# Designing a nanobody against a Hyphomicrobiales polymerase nucleotidyl transferase domain-containing protein

Target sequence: MRPSAALRARMGAVRAVIARYPVQNPRIFGSASRGDDLDGSDLDLLVDPMETTTLFDLAGLKLELEALLGVAVDIATPLALRSGIDRAIADDLRPL

Starting nanobody: QVQLVESGGGLVQAGGSLRLSCAASGITFRAYSFAWYRQDPGKQRALVARILIGGSAYYDDSVKGRFTISRDNAKNTVHLQMNSLKPEDTAVYYCNAIEVLSGTQYWGQGTQVTVSS

Structure prediction before any mutation:
């Protein structure tokens, strides 16, 4: 299933899962945001970590969303992105 | 002690291929996004490709379809497969790592790629 279709079908559940983790401002980017994603594409999710966020929180969020959606999920943060390609990512951002 | 060590650069004819490697040590590899940058003579470093912690890859338009970034979490390595090389790809290529939570950034020392016509 395409990540964009899986997300659209389960948006309310996705928001509920994200709300249980110490992250803010979830938004998607990349092919799923543009609607040109394929079967096997990742859902690329950008979140703002809080000062209390751990790597276990991000790993847990990724795994729980993958189980919910049946597609691969990749997690990014603003600090892990830089200029160049990162500017193109900014143009694709879509809030959840 | 954190180290990023690039290898695989060299001289190649236009149309040829190279595979760059970046070996990372001293970090929790899975917690880092990685990128390749290149620096043309007299210019600032420019992003070539980025790979996110889960493997999603992003490319500068000038290299799309020709270059492929990958990561091997078991071997703590990042690669850049560079195909259909052009003289304008000549540059020093740098491995870059950014920790996903802290934004702490590391750079390798660079590897020279020279593409002759």
């Amino acid at each position: 299933m395409r990540p964009s279709a899986a997300l659209r079908a389960r948006m309310g559940a996705v928001r509920a899962v994200i709300a249980r983790y110490p992250v803010q401002n979830p938004r998607i980017f990349g092919s799923a945001s543009r609607g040109d994603d394929l079967d096997g594409s990742d859902l690329d999710l950008l979140v703002d970590p809080m000062e209390t966020t751990t790597l276990f929180d991000l790993a847990g969020l990724k795994l729980e969303l993958e189980a919910l959606l049946g597609v691969a999920v990749d997690i990014a943060t603003p600090l892990a992105l830089r200029s160049g390609i990162d500017r193109a990512i900014a143009d694709d951002l879509r809030p959840l | 002690q954190v180290q990023l060590v690039e290898s695989g650069g060299g001289l190649v004819q236009a149309g040829g291929s190279l595979r760059l490697s970046c070996a990372a040590s001293g970090i929790t590899f899975r917690a880092y996004s990685f990128a390749w940058y290149r620096q043309d003579p007299g210019k600032q470093r420019a992003l070539v490709a980025r790979i996110l912690i889960g493997g999603s890859a992003y490319y500068d338009d000038s290299v799309k379809g020709r270059f492929t970034i990958s990561r091997d979490n078991a071997k703590n390595t990042v690669h850049l497969q560079m195909n259909s090389l052009k003289p304008e790809d000549t540059a020093v290529y740098y491995c870059n790592a950014i920790e996903v939570l802290s934004g702490t950034q590391y750079w390798g020392q660079g590897t020279q790629v020279t593409v002759s016509s």

The site combines an acidic cluster (target D42, D44 and D74) beside F29 with hydrophobic helix residues, including target L55, L58, A80 and I85. The nanobody's CDR2 loop meets the acids, while CDR3 lies against the leucines. Numbering is sequential along each chain.

All structures and binding changes here come from computational prediction, with nothing measured.

## 1. S33T

Problem: What does an extra methyl group in CDR1, from S33T, do?

Solution: The mutant outperforms the start in silico and is kept. Serine hydrogen-bonds to the backbone of target A80, whereas threonine nestles against that residue, suggesting a snugger fit.

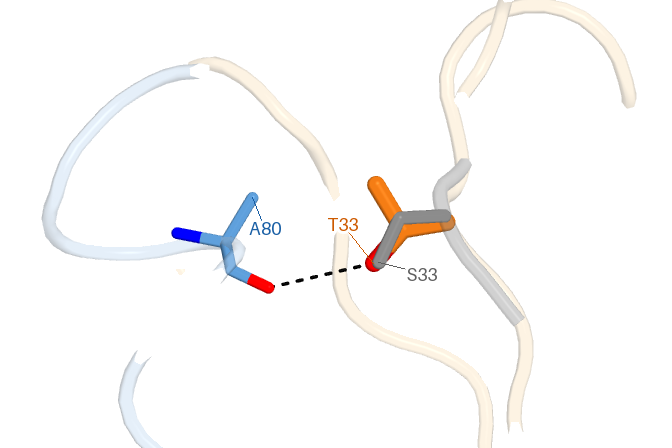
S33T beside target A80, with the old side chain gray, the new one orange and the target blue. Here and below, any dashes link polar atoms that lie close in one sampled model; the text counts only contacts that most of the models share.

## 2. Y58R

Problem: How does Y58R, trading a CDR2 ring for a positive charge, fare?

Solution: It is predicted to bind far more weakly. Tyrosine rests on target F29 and hydrogen-bonds to D44. Arginine loses both, touching target I89 and approaching R34, which probably repels it.

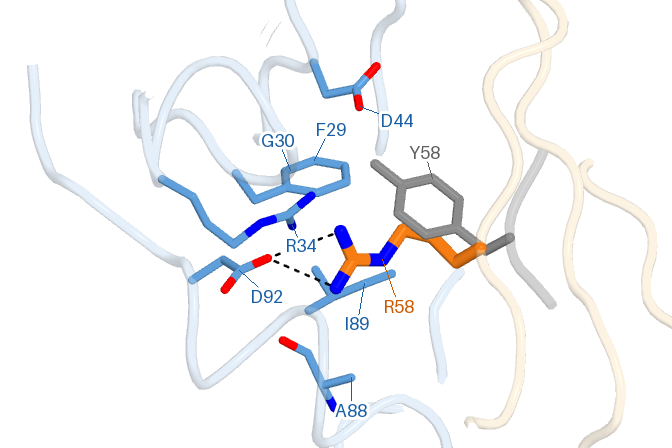
Y58R with target F29, R34, D44 and I89.

## 3. G103S

Problem: What follows when G103S adds a small side chain in CDR3?

Solution: The modelled interaction gets much weaker. Glycine's backbone hydrogen bond to target R82 disappears, and serine only grazes target L79. The loop may need glycine's compactness or flexibility.

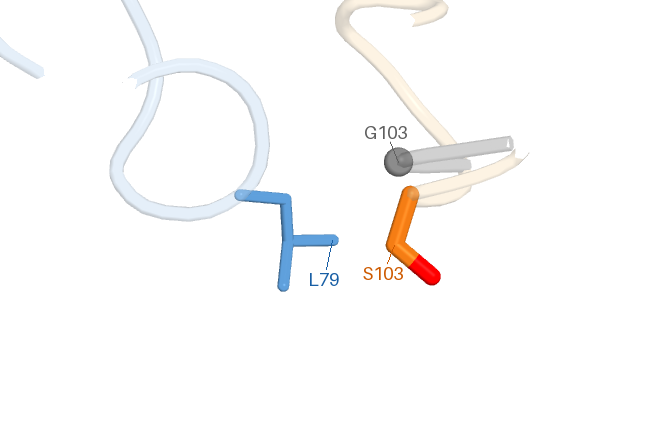
G103S beside target L79.

## 4. S56Y

Problem: S56Y puts a CDR2 hydroxyl on a large ring. What happens?

Solution: The mutant greatly underperforms in silico, with no reliable docking arrangement. Serine hydrogen-bonds to target D42, D44 and D74, a close network that tyrosine probably cannot fit.

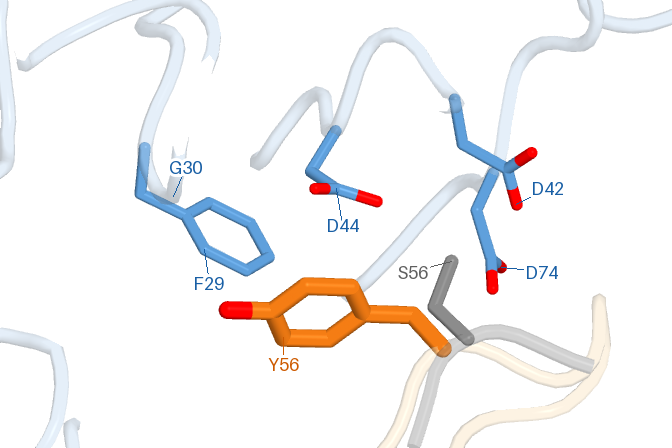
S56Y among target D42, D44 and D74.

## 5. T33W

Problem: How does further enlargement in CDR1, through T33W, affect the design?

Solution: Predicted binding falls sharply. Threonine sits against target A80, but the mutant cannot be placed with confidence. Room for a methyl group apparently does not mean room for an indole.

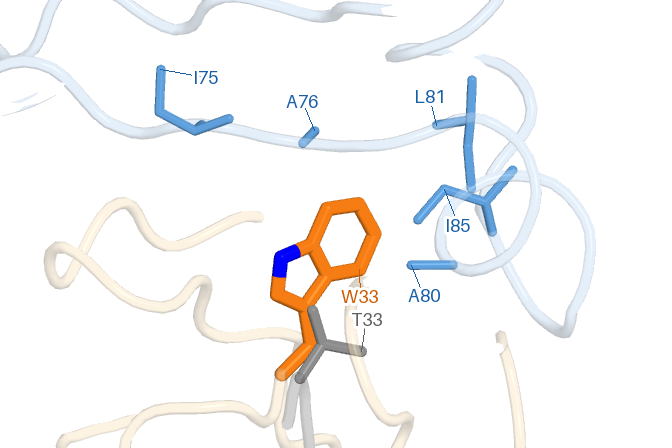
T33W near target A76, A80 and L81.

## 6. L52W, G55F and G103F

Problem: What comes of adding aromatics through L52W and G55F in CDR2 and G103F in CDR3?

Solution: The modelled interaction weakens greatly, and its geometry becomes uncertain. Beforehand, binder L52 contacts target F29 and D74, while the G55 and G103 backbones bond to target D74 and R82, respectively. Crowding is plausible, though no single mutation can be blamed.

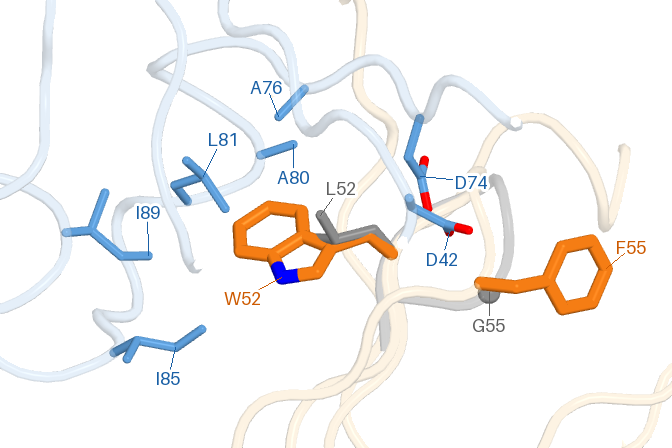
L52W and G55F laid onto the earlier pose, near target D42, D74 and A76.

## 7. I53V

Problem: Does shortening a CDR2 side chain with I53V matter?

Solution: Predicted binding is about the same, and isoleucine stays. Its packing against target I75 gives way to glancing contact with D74 and I75, so that packing seems to contribute little.

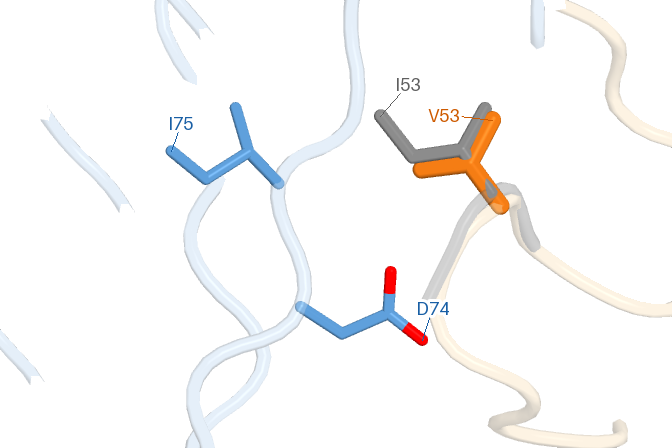
I53V beside target D74 and I75.

## 8. L101R

Problem: What does L101R, which puts a charge in CDR3, change?

Solution: The mutant is predicted to bind much more weakly. Leucine lies against target P49, T53, T54, L55 and L58. Arginine gains hydrogen bonds to the target backbone at M50, E51 and T53 but loses T54 and L58, and binder V100 also leaves target L58. The new bonds apparently cannot replace hydrophobic packing.

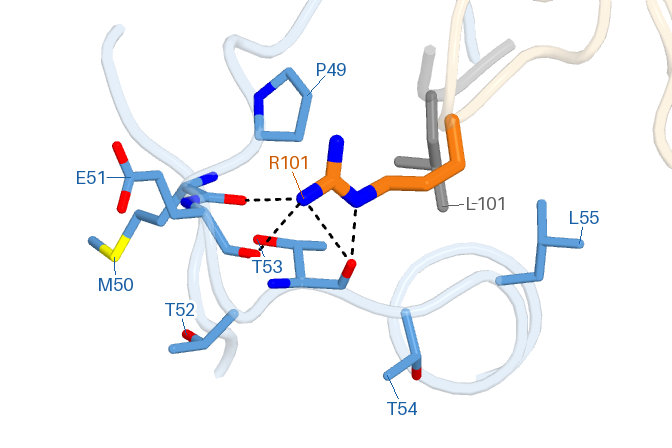
L101R with target P49 through L55.

## 9. T33D, S56N and G103L

Problem: How do T33D, S56N and G103L, one in each CDR, perform together?

Solution: They underperform heavily in silico, yielding no dependable complex. The original residues engage target A80, the acidic cluster and R82, respectively. Disturbing any of these could be responsible.

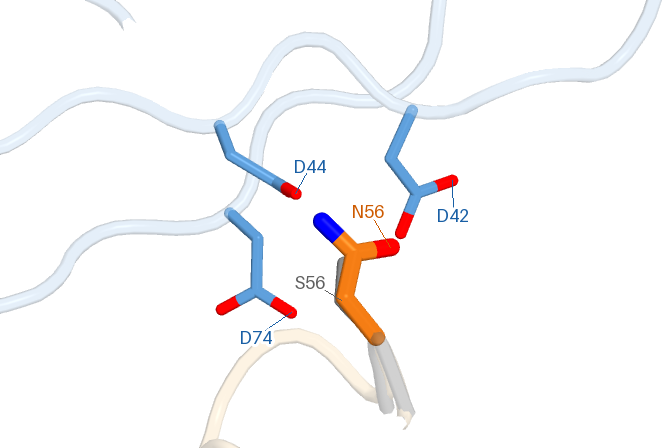
S56N laid onto the earlier pose, with target D42, D44 and D74.

## 10. E99K

Problem: What is the effect of reversing a CDR3 charge with E99K?

Solution: The modelled interaction gets weaker. Glutamate only brushes target L55 and A80, and lysine makes no consistent contact. Binder I53 also loses target I75, but these small changes do not clearly explain the result.

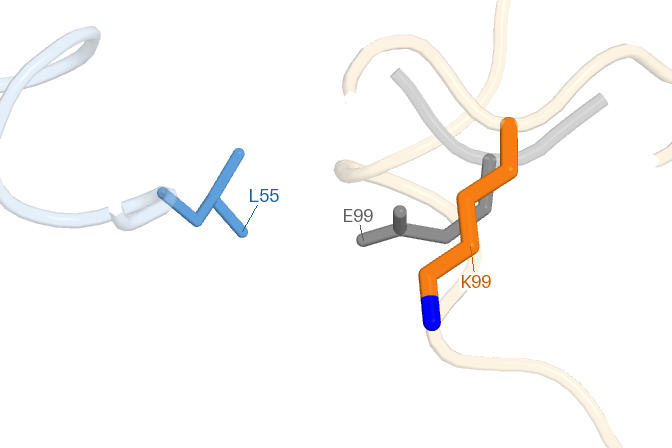
E99K near target L55.

## 11. R50F

Problem: R50F replaces a CDR2 charge with an aromatic ring. How does it compare?

Solution: The mutant is predicted to bind more tightly and becomes the best design so far. Arginine contacts target G84, whereas phenylalanine meets I85, probably a better hydrophobic match. Binder L52 also gains contact with target D44, while binder I53 loses target I75.

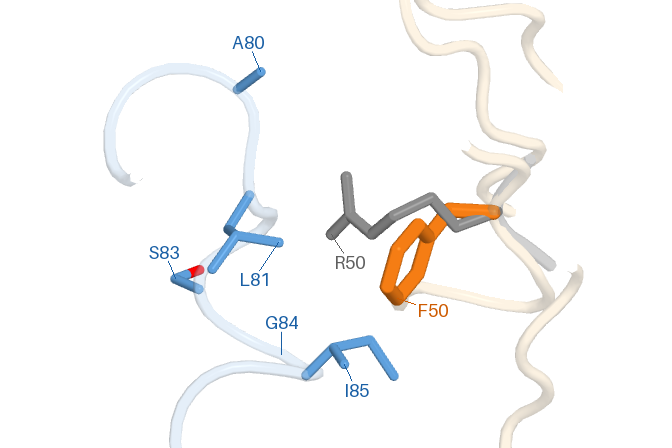
R50F near target L81, G84 and I85.

## 12. I98V, L101K and S102R

Problem: What happens when CDR3 takes I98V, L101K and S102R together?

Solution: Predicted binding drops steeply, leaving no trustworthy placement. Originally, binder I98 touches target A80, binder L101 covers the patch around target L55, and binder S102 skims target L79. Charging position 101 echoes L101R, but its share is not isolated here.

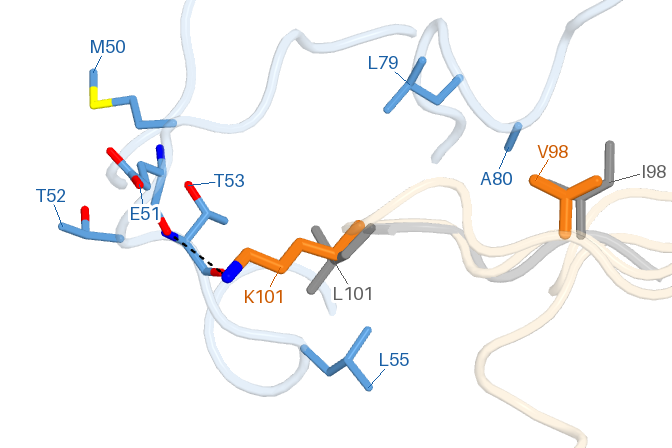
L101K and I98V with target T53, L55, L79 and A80.

## 13. L52N

Problem: How does CDR2 respond to L52N, a polar replacement of similar size?

Solution: The mutant underperforms by a wide margin in silico. Leucine contacts target F29, D44 and D74. Asparagine instead hydrogen-bonds to target D74 and the I75 backbone and touches A76. Meanwhile, binder Y58 loses packing with target G30 and D44, and binder V100 with target L58. In this sequence, the losses seem to outweigh the gains.

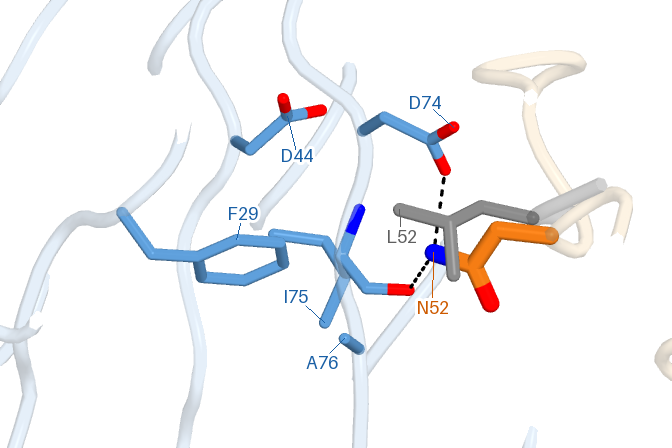
L52N with target F29, D44, D74, I75 and A76.

## 14. T104V

Problem: What does swapping a CDR3 hydroxyl for a methyl, T104V, do?

Solution: The modelled interaction is essentially unchanged, and threonine stays. Neither residue consistently reaches the target, which probably explains why.

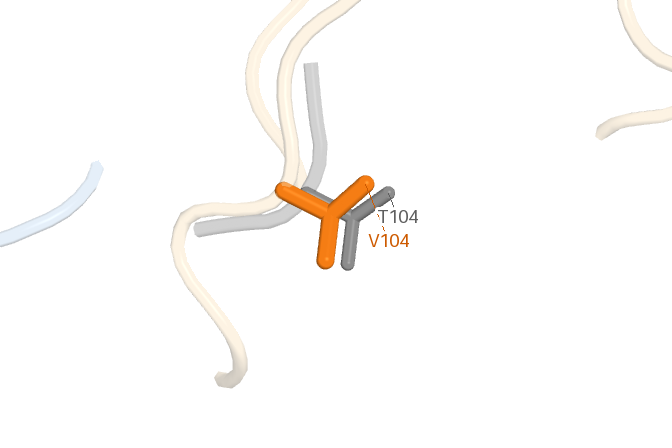
T104V, with no target residue close enough to draw.

## 15. R30T, L52N and Q105E

Problem: How does L52N fare alongside R30T in CDR1 and Q105E in CDR3?

Solution: The combination outperforms the best design so far in silico, and all three mutations are kept. N52 again bonds to target D74 and the I75 backbone, and binder Y58 loses the same packing. This time, binder T33, F50 and Y58 gain contacts with target A80, R82 and I85, respectively.

Since L52N alone lowers predicted binding, one or both companions must matter. Neither position steadily touches the target before or after, so direct contacts do not explain their effect.

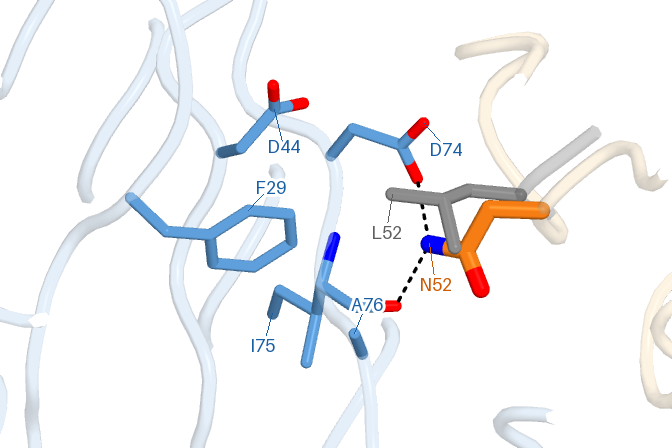
L52N in the triple mutant, with target F29, D44, D74, I75 and A76.

## 16. G103K

Problem: What results from G103K, which adds a long, charged side chain in CDR3?

Solution: Much weaker binding is predicted, with no convincing bound arrangement. Glycine now only grazes target L79, so its value may lie in the loop shape it permits.

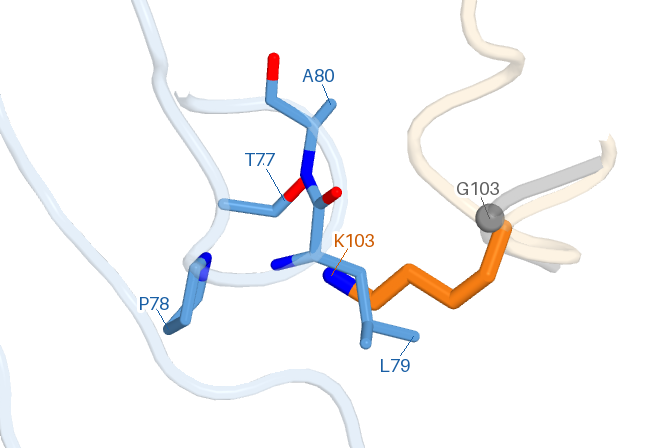
G103K laid onto the earlier pose, beside target T77 through A80.

## 17. G54Q, I98T and G103S

Problem: How do the polar mutations G54Q in CDR2 and I98T and G103S in CDR3 combine?

Solution: The modelled interaction becomes far weaker, and the placement is unreliable. Beforehand, binder G54 bonds through its backbone to target D74, and binder I98 rests against target A80 and R82. G103S is costly alone in an earlier background, but the others may contribute too.

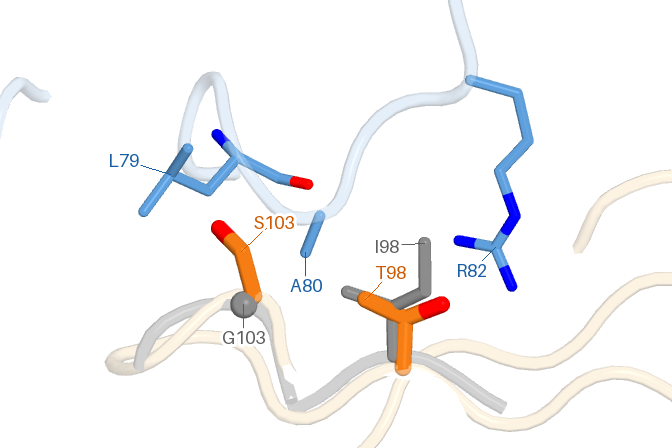
I98T and G103S laid onto the earlier pose, near target L79, A80 and R82.

## The final design

The best design overall is mutant 15, carrying R30T, S33T, R50F, L52N and Q105E. It is predicted to bind far more tightly than the start, with a confidently modelled interface.

Final sequence: QVQLVESGGGLVQAGGSLRLSCAASGITFTAYTFAWYRQDPGKQRALVAFINIGGSAYYDDSVKGRFTISRDNAKNTVHLQMNSLKPEDTAVYYCNAIEVLSGTEYWGQGTQVTVSS

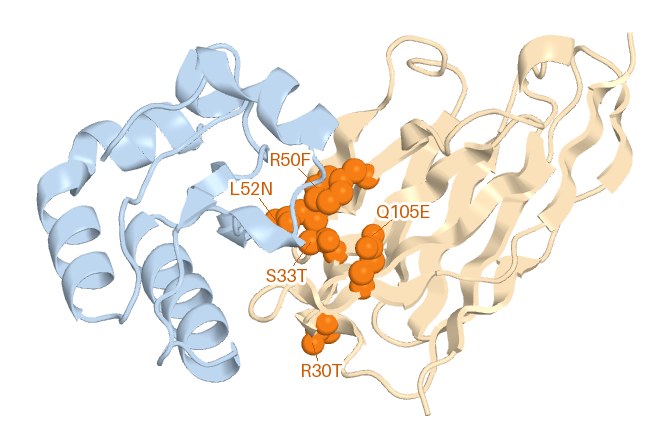
The final complex, with the target pale blue, the binder pale orange and side chains that differ from the start as orange spheres.

## What this target wants

At the target's acidic cluster, the predictions favor compact hydrogen-bond donors: binder S56 and the backbones of G54 and G55. Beside them, binder Y58 offers a ring to target F29 and a hydroxyl to D44. Binder N52 is favored only in the mutant that also carries T30 and E105.

On the hydrophobic surfaces, they favor well-fitted packing: binder L101 around target L55 and L58, binder F50 against target L81, R82 and I85, and binder T33, I98 and V100 around target A80.

On the binder, the predictions argue against large aromatics at 33 and 56, positive charges at 58, 99 and 101, and replacing the glycine at 103.